The starting design was a 125-residue nanobody directed at a DUF1871 domain-containing protein from Planctomycetia. All structures and binding outcomes described here came from computation, not experiment.

Target sequence: MADLYEVVREAVHTKWDPIGIGESALELGEYDSYVSGLCNLLRSNPSEVEVFGYLWIVETDSLGLMGNRQATEQFAKWLRELVST

Starting nanobody: QVQLQESGGGLVQAGGSLRLSCAASGRTSGLSYMGWFRQAPGKEREFVAAIHLLYGIPKYVDSVKGRFTISRDNSKNTVYLEMNSLKPEDTAVYYCGAREDTETSSSNIRAYGYWGQGTQVTVSS

Computed backbone of the complex, before any changes:
């Protein structure tokens, strides 16, 4: 199996990218600070709401954005489905 | 009912590194965030970094991004501030703060109800 860290890191930068950096996001590692904590949460068999809660704190507090609830809910769902087997 | 103890301050040349620690004791189970604030002579105490104690989500003031890293230990009662590429402008007394509130930004100093005594960081040119 692919390493969870690497899959989540890529997804945060390319599928979510809440700042909207685009192609450079992954190279810059803009969201790297949040990846390990997100992986730890995902390993704990979280609800979709718990995953959303984590992402919402990152988006609206750490990054200081207004937040895109729909996009972040969709990404939280995708992440939860990623770790469901 | 929460006591905070900072350590790790000192004198360092520009470009150098220091690691600050803050140990929380007492009734710590209700804490949501711990963070670092600093106060240079003649200035107001300002936000540096905070970490969510459960999730480990960090936040930084822009001027330290890429140079400072906040982290916590497994017990979630001790937080660290790893300071690299230090500049004279980083000279200040560094205070550890802790809070229970989750309703406001982690950088909002008014939400922090517990404080340490401070540790001096001096960066010489």
């Amino acid at each position: 199996m692919a390493d969870l860290y690497e899959v989540v890191r890529e997804a945060v930068h390319t599928k979510w990218d809440p700042i909207g950096i685009g192609e450079s996001a992954l190279e810059l590692g803009e969201y790297d600070s949040y990846v390990s904590g997100l992986c730890n949460l995902l390993r704990s068999n979280p609800s979709e709401v718990e995953v959303f809660g984590y992402l919402w704190i990152v988006e609206t507090d750490s990054l200081g954005l207004m937040g895109n609830r729909q996009a972040t809910e969709q990404f939280a769902k995708w992440l939860r489905e990623l770790v469901s087997t | 009912q929460v006591q905070l103890q900072e350590s790790g301050g000192g004198l360092v040349q520009a470009g150098g590194s220091l690691r600050l620690s803050c140990a929380a004791s007492g009734r710590t189970s209700g804490l949501s965030y711990m963070g670092w604030f600093r106060q240079a002579p003649g200035k107001e105490r300002e936000f540096v970094a905070a970490i969510h104690l459960l999730y480990g989500i960090p936040k930084y003031v822009d001027s330290v991004k890429g140079r400072f890293t906040i982290s916590r230990d497994n017990s979630k009662n001790t937080v660290y501030l790893e300071m690299n590429s230090l500049k004279p402008e980083d000279t200040a007394v560094y205070y550890c703060g802790a809070r229970e509130d989750t309703e406001t930004s982690s950088s909002n100093i008014r939400a922090y109800g517990y404080w340490g005594q401070g540790t001096q960081v001096t960066v010489s040119s």

Numbering runs sequentially along each chain, not by an antibody scheme. The nanobody sat against a helical surface, led by CDR2. Its Tyr55 lay on target Tyr54 and Ile57, its Ile57 on target Tyr34, Tyr54, Ile57 and Val58, and its Pro58 on target Tyr34. Binder Lys59, with Ser105 and Ser106 from CDR3, gathered around target Asp61. Each round made swaps in the template, the best nanobody so far.

## Round 1

The first round combined p.Tyr33Asp, p.Pro58Asp and p.Lys59Leu. Tyr33, in CDR1, grazed target Ile57 and Asp61, Pro58 leaned on target Tyr34, and Lys59 made a salt bridge to target Asp61. Predicted affinity decreased sharply, and no reliable pose emerged. Adding acids near the target's aspartate while removing a positive charge may have caused repulsion.

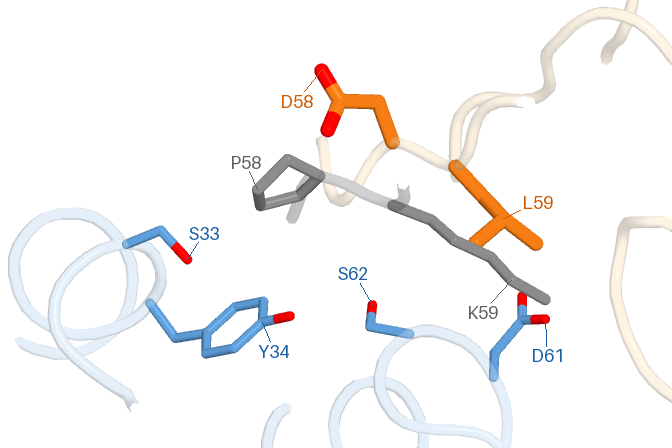
Swaps p.Lys59Leu and p.Pro58Asp by target Ser33, Tyr34, Asp61 and Ser62, with old side chains gray, new ones orange and target residues blue. The close-ups each come from a single predicted structure, whose polar contacts are dashed; the text goes by what most predictions agree on, which may be fewer bonds.

## Round 2

Next, p.Pro58Trp was tried alone. Besides touching target Tyr34, the proline hydrogen-bonded through its backbone to target Ser62. The variant was predicted to bind worse and could not be placed with confidence. Proline's compact ring restrains the backbone, and probably shaped CDR2 in a way tryptophan could not.

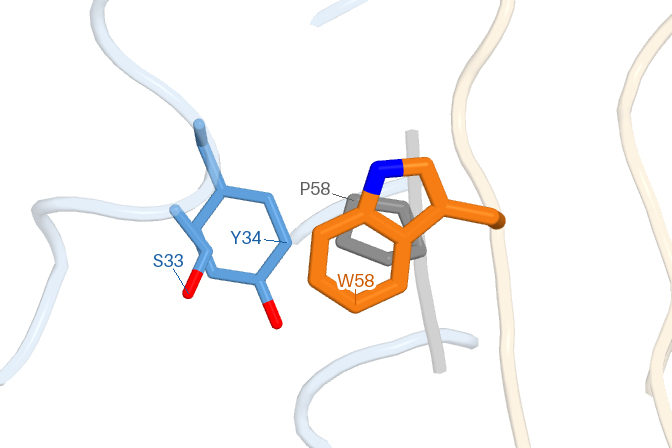
Swap p.Pro58Trp beside target Ser33 and Tyr34.

## Round 3

The swap p.Arg110Glu reversed a CDR3 charge that had no lasting target contact. Predicted affinity barely moved, and the template stayed. The glutamate also kept clear of the target, which likely explains the indifference.

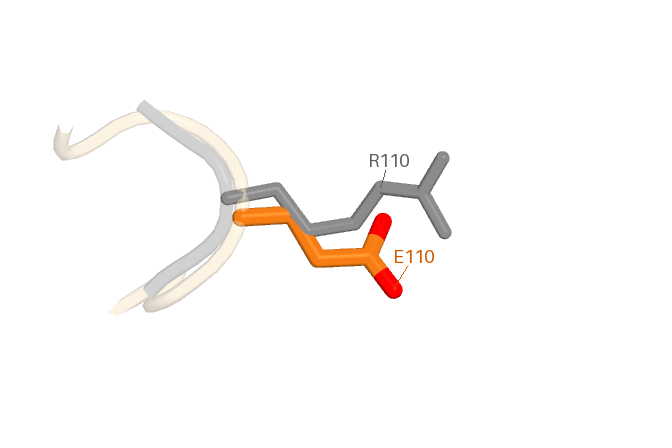
Swap p.Arg110Glu, with no target residue near enough to draw.

## Round 4

Here p.Tyr33Leu accompanied p.Ser105Glu. Tyr33 sat at the interface's edge, while Ser105 hydrogen-bonded to target Asp61. There was no appreciable predicted change, and neither swap was kept. Leu33 made no regular contact and Glu105 only brushed target Asp61. However, binder His52 now reached target Ile57 and binder Tyr55 reached target Leu41, perhaps offsetting the lost bond.

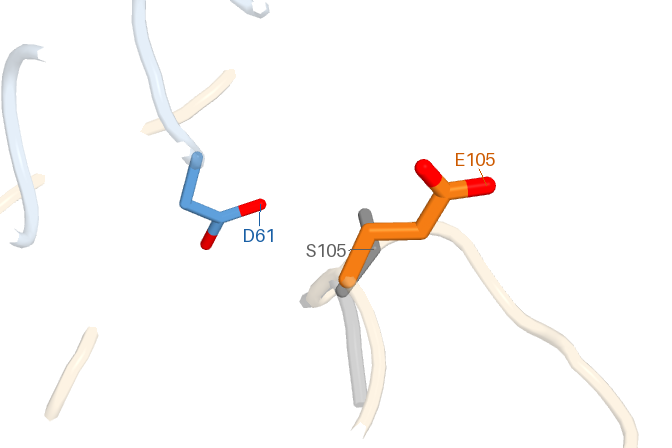
Swap p.Ser105Glu near target Asp61.

## Round 5

This round joined p.Tyr33Ser, p.Pro58Glu and p.Ser106Pro. Tyr33 touched the target lightly, Pro58 met target Tyr34 and Ser62, and Ser106 hydrogen-bonded to target Asp61 through both backbone and side chain. A large predicted loss followed, with no dependable pose. Proline lacks both a hydroxyl and an amide hydrogen, so it plausibly failed at 106, though the other swaps may share the blame.

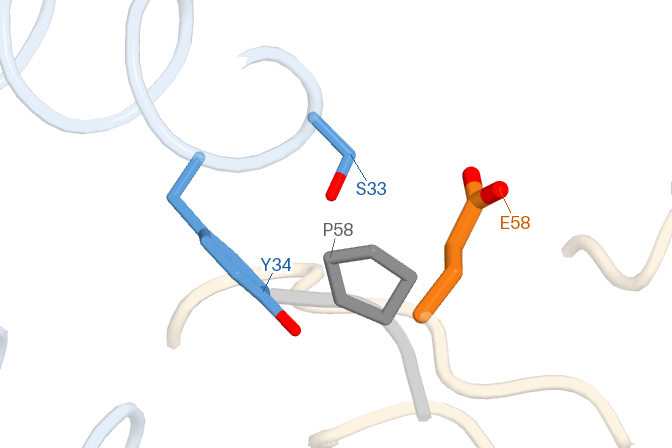
Swap p.Pro58Glu beside target Ser33 and Tyr34.

## Round 6

The swaps p.Tyr33Phe, p.Ser105Asn and p.Ser106Gly removed hydroxyls around target Asp61, which the tyrosine skimmed and both serines bonded to. Together they were expected to hurt badly. The pose became uncertain, possibly because the carboxylate lost partners and glycine loosened CDR3.

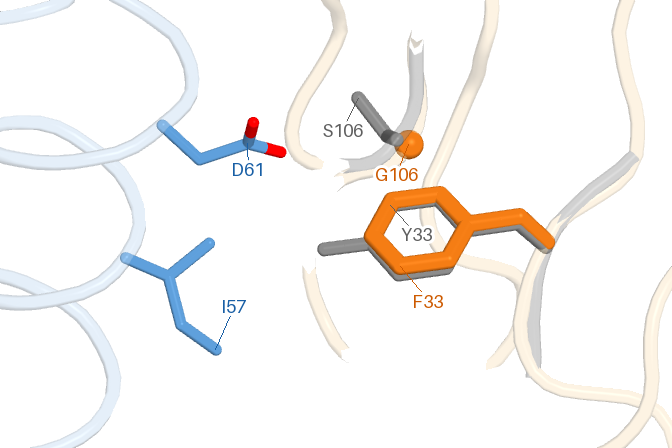
Swaps p.Ser106Gly and p.Tyr33Phe near target Ile57 and Asp61, with the variant laid onto the earlier design's pose.

## Round 7

CDR2 received p.Ile57Phe, p.Pro58Ser and p.Lys59Ala. The isoleucine filled the hydrophobic patch around target Tyr34 and Val58, the proline sat alongside, and the lysine paired with target Asp61. Predicted affinity fell steeply, leaving no trustworthy pose. An aromatic ring may have crowded the patch just as the loop lost its proline.

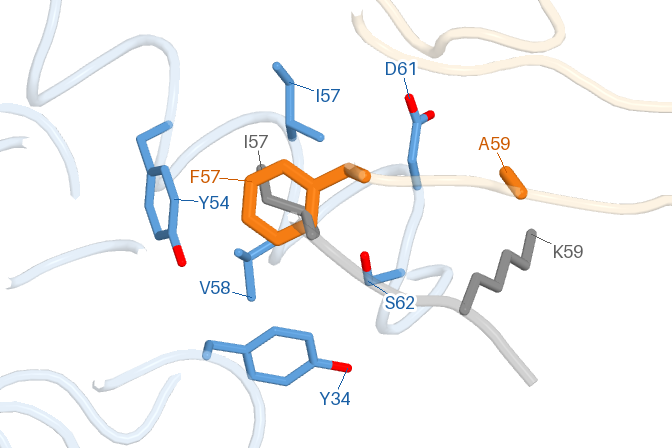
Swaps p.Ile57Phe and p.Lys59Ala against target Tyr34, Tyr54, Ile57, Val58, Asp61 and Ser62.

## Round 8

With p.Ser105Phe and p.Ser106Gly, both serines bonded to target Asp61 were replaced. This variant was predicted to bind far worse and found no convincing placement. Neither new side chain can donate a hydrogen bond, which probably left the aspartate poorly satisfied.

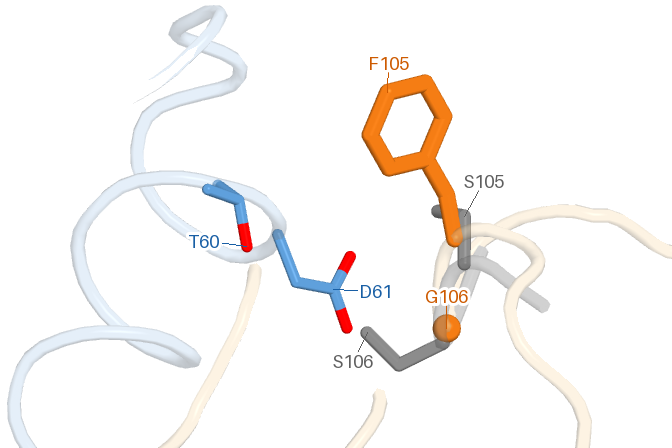
Swaps p.Ser105Phe and p.Ser106Gly near target Thr60 and Asp61.

## Round 9

The conservative swap p.Arg99Lys altered a CDR3 residue with no persistent target contact. It brought a predicted gain, and the variant became the template. Lys99 did not engage the target either, so contacts do not explain the result.

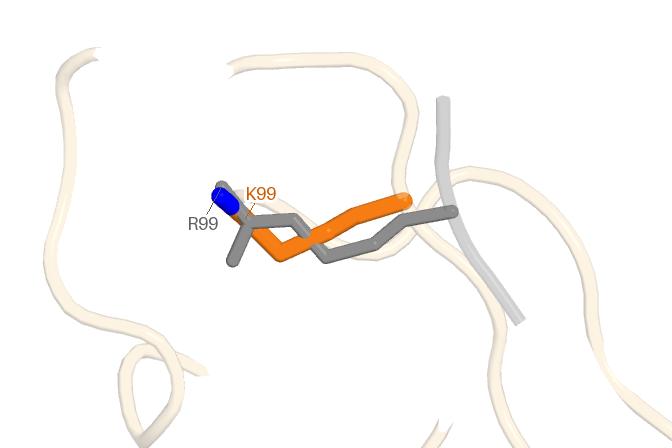
Swap p.Arg99Lys, with no target residue within drawing range.

## Round 10

In CDR2, p.Leu54Tyr was paired with p.Lys59Ser. Leu54 had no regular partner, whereas Lys59 lay against target Asp61 and Ser62, bonding to the aspartate's backbone and carboxylate. Predicted affinity increased, and both swaps entered the template.

Ser59 kept only the contact with target Ser62. Binder Tyr54 hydrogen-bonded to target Glu50, while binder Tyr55 gained a bond to that glutamate's backbone and contact with target Gly53. This wider footprint may have outweighed the lost salt bridge.

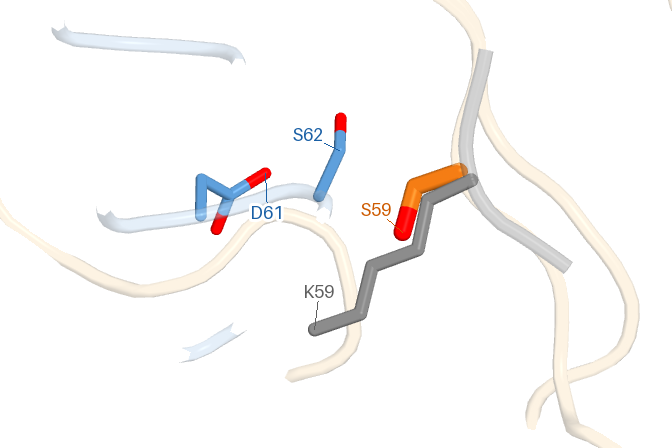
Swap p.Lys59Ser beside target Asp61 and Ser62.

## Round 11

On its own, p.Ser106Arg replaced a serine that held target Asp61 by backbone and hydroxyl. The predicted loss was large, and the pose was no longer credible. Although arginine complements aspartate in charge, this spot seemed to need a short hydrogen-bond donor.

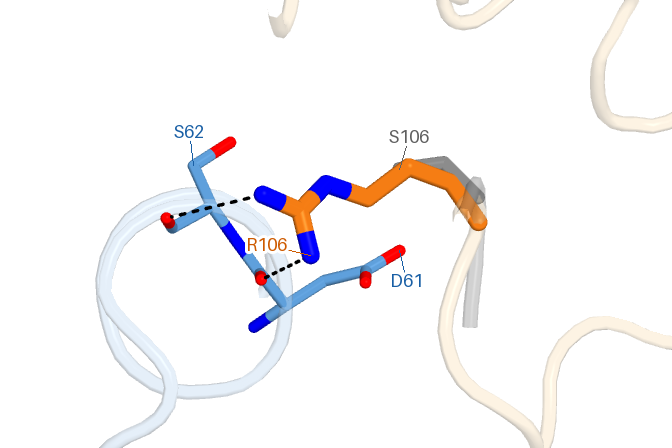
Swap p.Ser106Arg near target Asp61 and Ser62.

## Round 12

The next set was p.Ile57Leu, p.Pro58Arg and p.Ser106Asn, at residues touching the target's hydrophobic patch, Tyr34 and Asp61 respectively. The combination was expected to hurt severely and yielded no secure pose. Changes at 58 and 106 had each been costly alone, so this said little about leucine at 57.

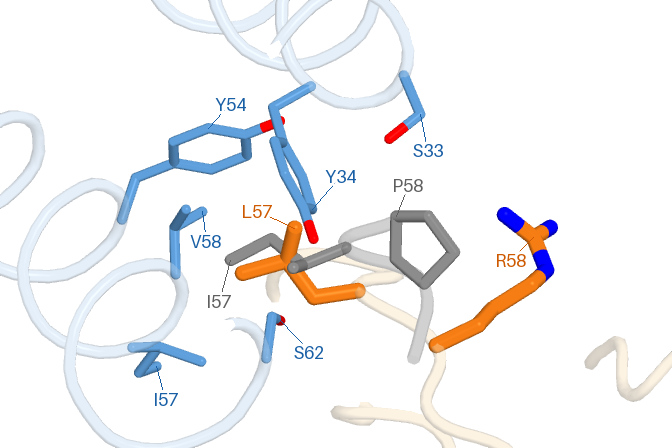
Swaps p.Ile57Leu and p.Pro58Arg against target Ser33, Tyr34, Tyr54, Ile57, Val58 and Ser62.

## Round 13

This variant carried p.Tyr33Asn, p.Pro58Tyr and p.Ser59Gln. In the current template, Tyr33 hydrogen-bonded to target Asp61, Pro58 met target Tyr34 and Ser62, and Ser59 touched target Ser62. Predicted affinity dropped greatly.

Gln59 bonded to target Asp61 and binder His52 reached target Ile57, but Asn33 lost contact and Tyr58 merely grazed target Ser33 and Ser62. Binder Ile57 also left target Tyr34, suggesting that CDR2 had slipped from its seat.

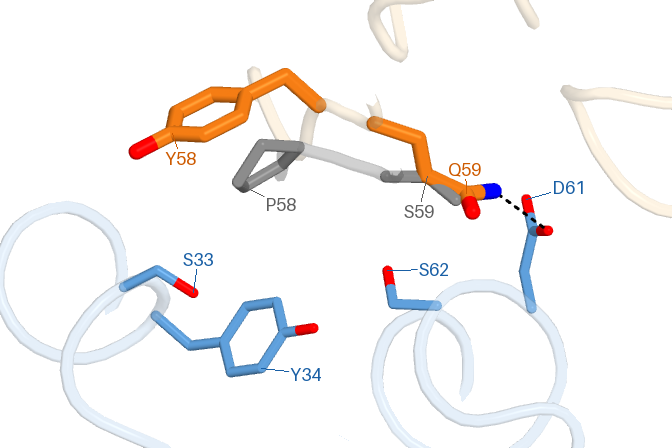
Swaps p.Pro58Tyr and p.Ser59Gln near target Ser33, Tyr34, Asp61 and Ser62.

## Round 14

The pair p.Ile57Asn and p.Ser106Lys changed the residue in the target's hydrophobic patch and a serine bonded to target Asp61. The result was a heavy predicted loss with an unresolved pose. Asparagine likely suited the greasy patch poorly, and lysine may have been too long at 106.

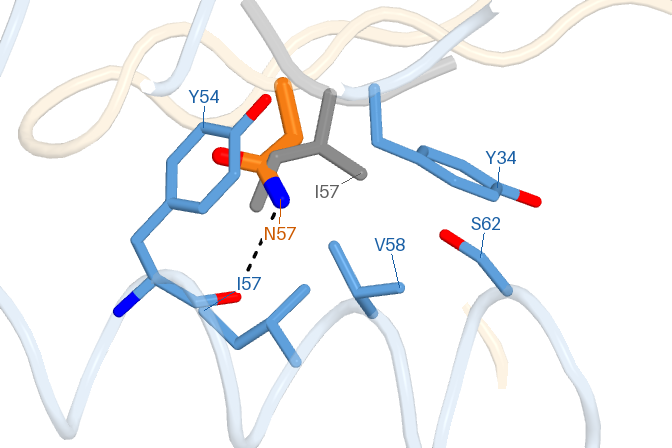
Swap p.Ile57Asn among target Tyr34, Tyr54, Ile57, Val58 and Ser62.

## Round 15

The swaps p.Tyr55Arg, p.Ile57Asn and p.Pro58Asn all fell in CDR2. Tyr55 by now touched target Leu41, Glu50, Gly53, Tyr54 and Ile57, while the other two covered the area around target Tyr34. The design was predicted to bind much worse, with no firm pose. Turning this face polar presumably removed most of its hydrophobic packing.

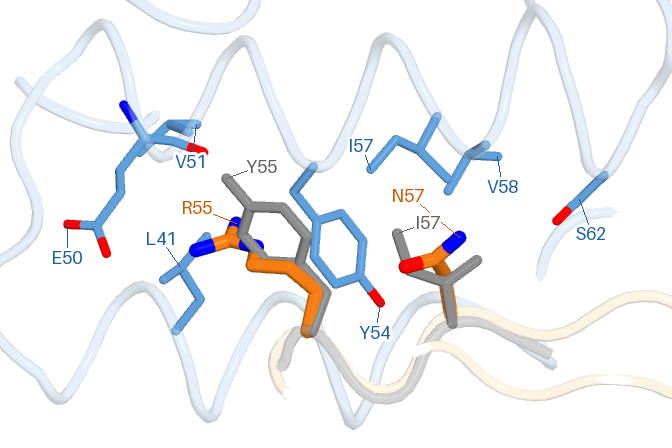
Swaps p.Tyr55Arg and p.Ile57Asn near target Leu41, Glu50, Val51, Tyr54, Ile57, Val58 and Ser62, with the variant overlaid on the earlier design's pose.

## Round 16

This round brought together p.Gly30Ser, p.Tyr55Leu and p.Ser59Lys. Gly30, in CDR1, had no stable contact, Tyr55 spread broadly around target Tyr54, and Ser59 touched target Ser62. The set was expected to help and became the template.

Lys59 regained its salt bridge and backbone bond to target Asp61. Ser30 stayed off the target, Leu55 rested only on target Tyr54, and binder Tyr54 lost its bond to target Glu50. The restored charge pair was a plausible cause, but no swap was isolated.

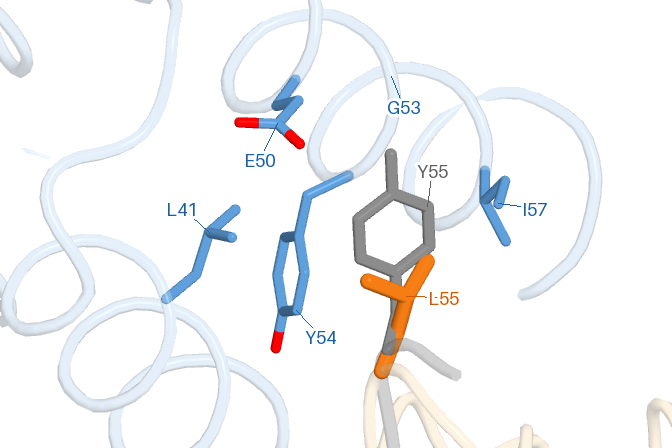
Swap p.Tyr55Leu near target Leu41, Glu50, Gly53, Tyr54 and Ile57.

## Round 17

The single swap p.Lys59Arg kept the positive charge that paired with target Asp61. Predicted affinity decreased. Arginine reproduced the lysine's contacts, but binder Ser105 lost its bond to that aspartate, perhaps displaced by the broader guanidinium group.

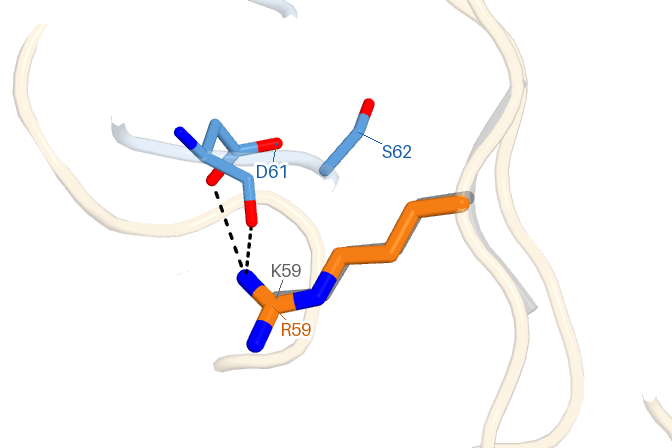
Swap p.Lys59Arg beside target Asp61 and Ser62.

## Round 18

The serines bonded to target Asp61 were changed by p.Ser105Ala and p.Ser106Met. A large predicted loss resulted. Met106 kept the backbone bond and lay against the aspartate, while Ala105 scarcely reached it. Nonpolar contact apparently could not replace the hydroxyls.

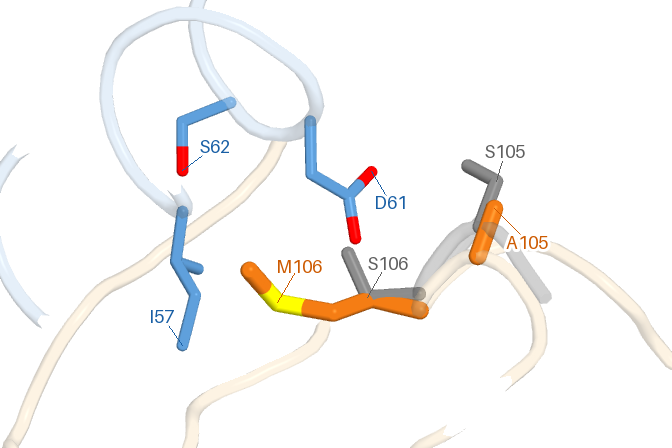
Swaps p.Ser106Met and p.Ser105Ala near target Ile57, Asp61 and Ser62.

## Round 19

The swap p.Tyr33Phe took the hydroxyl from a residue that, in this template, only skimmed target Ile57 and Asp61. It was expected to hurt, and the template stood. Phe33 still brushed target Asp61. The hydroxyl may have offered weak polar support, but such light contacts do not settle the cause.

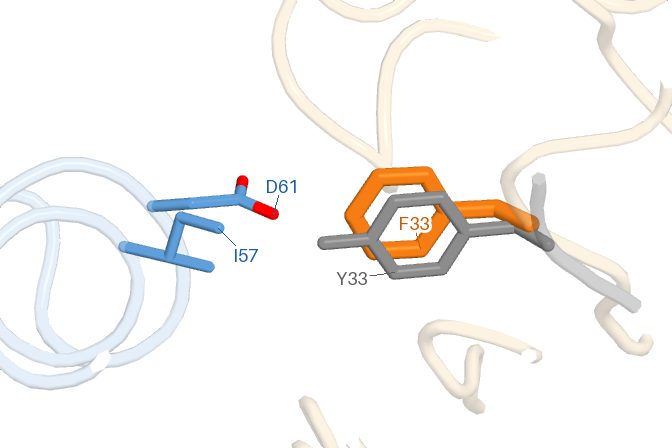
Swap p.Tyr33Phe near target Ile57 and Asp61.

## The final design

The best design came from round 16 and differed from the start by p.Gly30Ser, p.Leu54Tyr, p.Tyr55Leu and p.Arg99Lys. It was predicted to bind far better than the starting nanobody, with a confidently modelled interface.

Final nanobody: QVQLQESGGGLVQAGGSLRLSCAASGRTSSLSYMGWFRQAPGKEREFVAAIHLYLGIPKYVDSVKGRFTISRDNSKNTVYLEMNSLKPEDTAVYYCGAKEDTETSSSNIRAYGYWGQGTQVTVSS

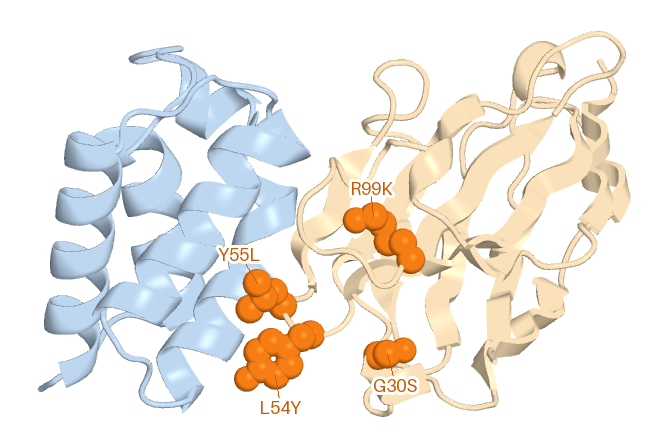
The whole final complex, with the target pale blue, the binder pale orange and side chains that differ from the start as orange spheres.

The predictions favored a hydrophobic CDR2 face beside a polar cluster around target Asp61. Binder Ile57 covered target Tyr34, Tyr54, Ile57 and Val58, although it was never swapped alone. Position 55 accepted tyrosine or leucine against target Tyr54. Proline was preferred at 58, resting on target Ser33 and Tyr34 with its backbone bonded to target Ser62.

Around target Asp61, the predictions favored small hydroxyl side chains at binder positions 105 and, especially, 106. Lysine at 59 beat arginine, though serine there was workable alongside binder Tyr54, and tyrosine beat phenylalanine at 33. The changes to avoid were replacing Pro58 or Ser106, stripping both CDR3 hydroxyls, and making the CDR2 face polar.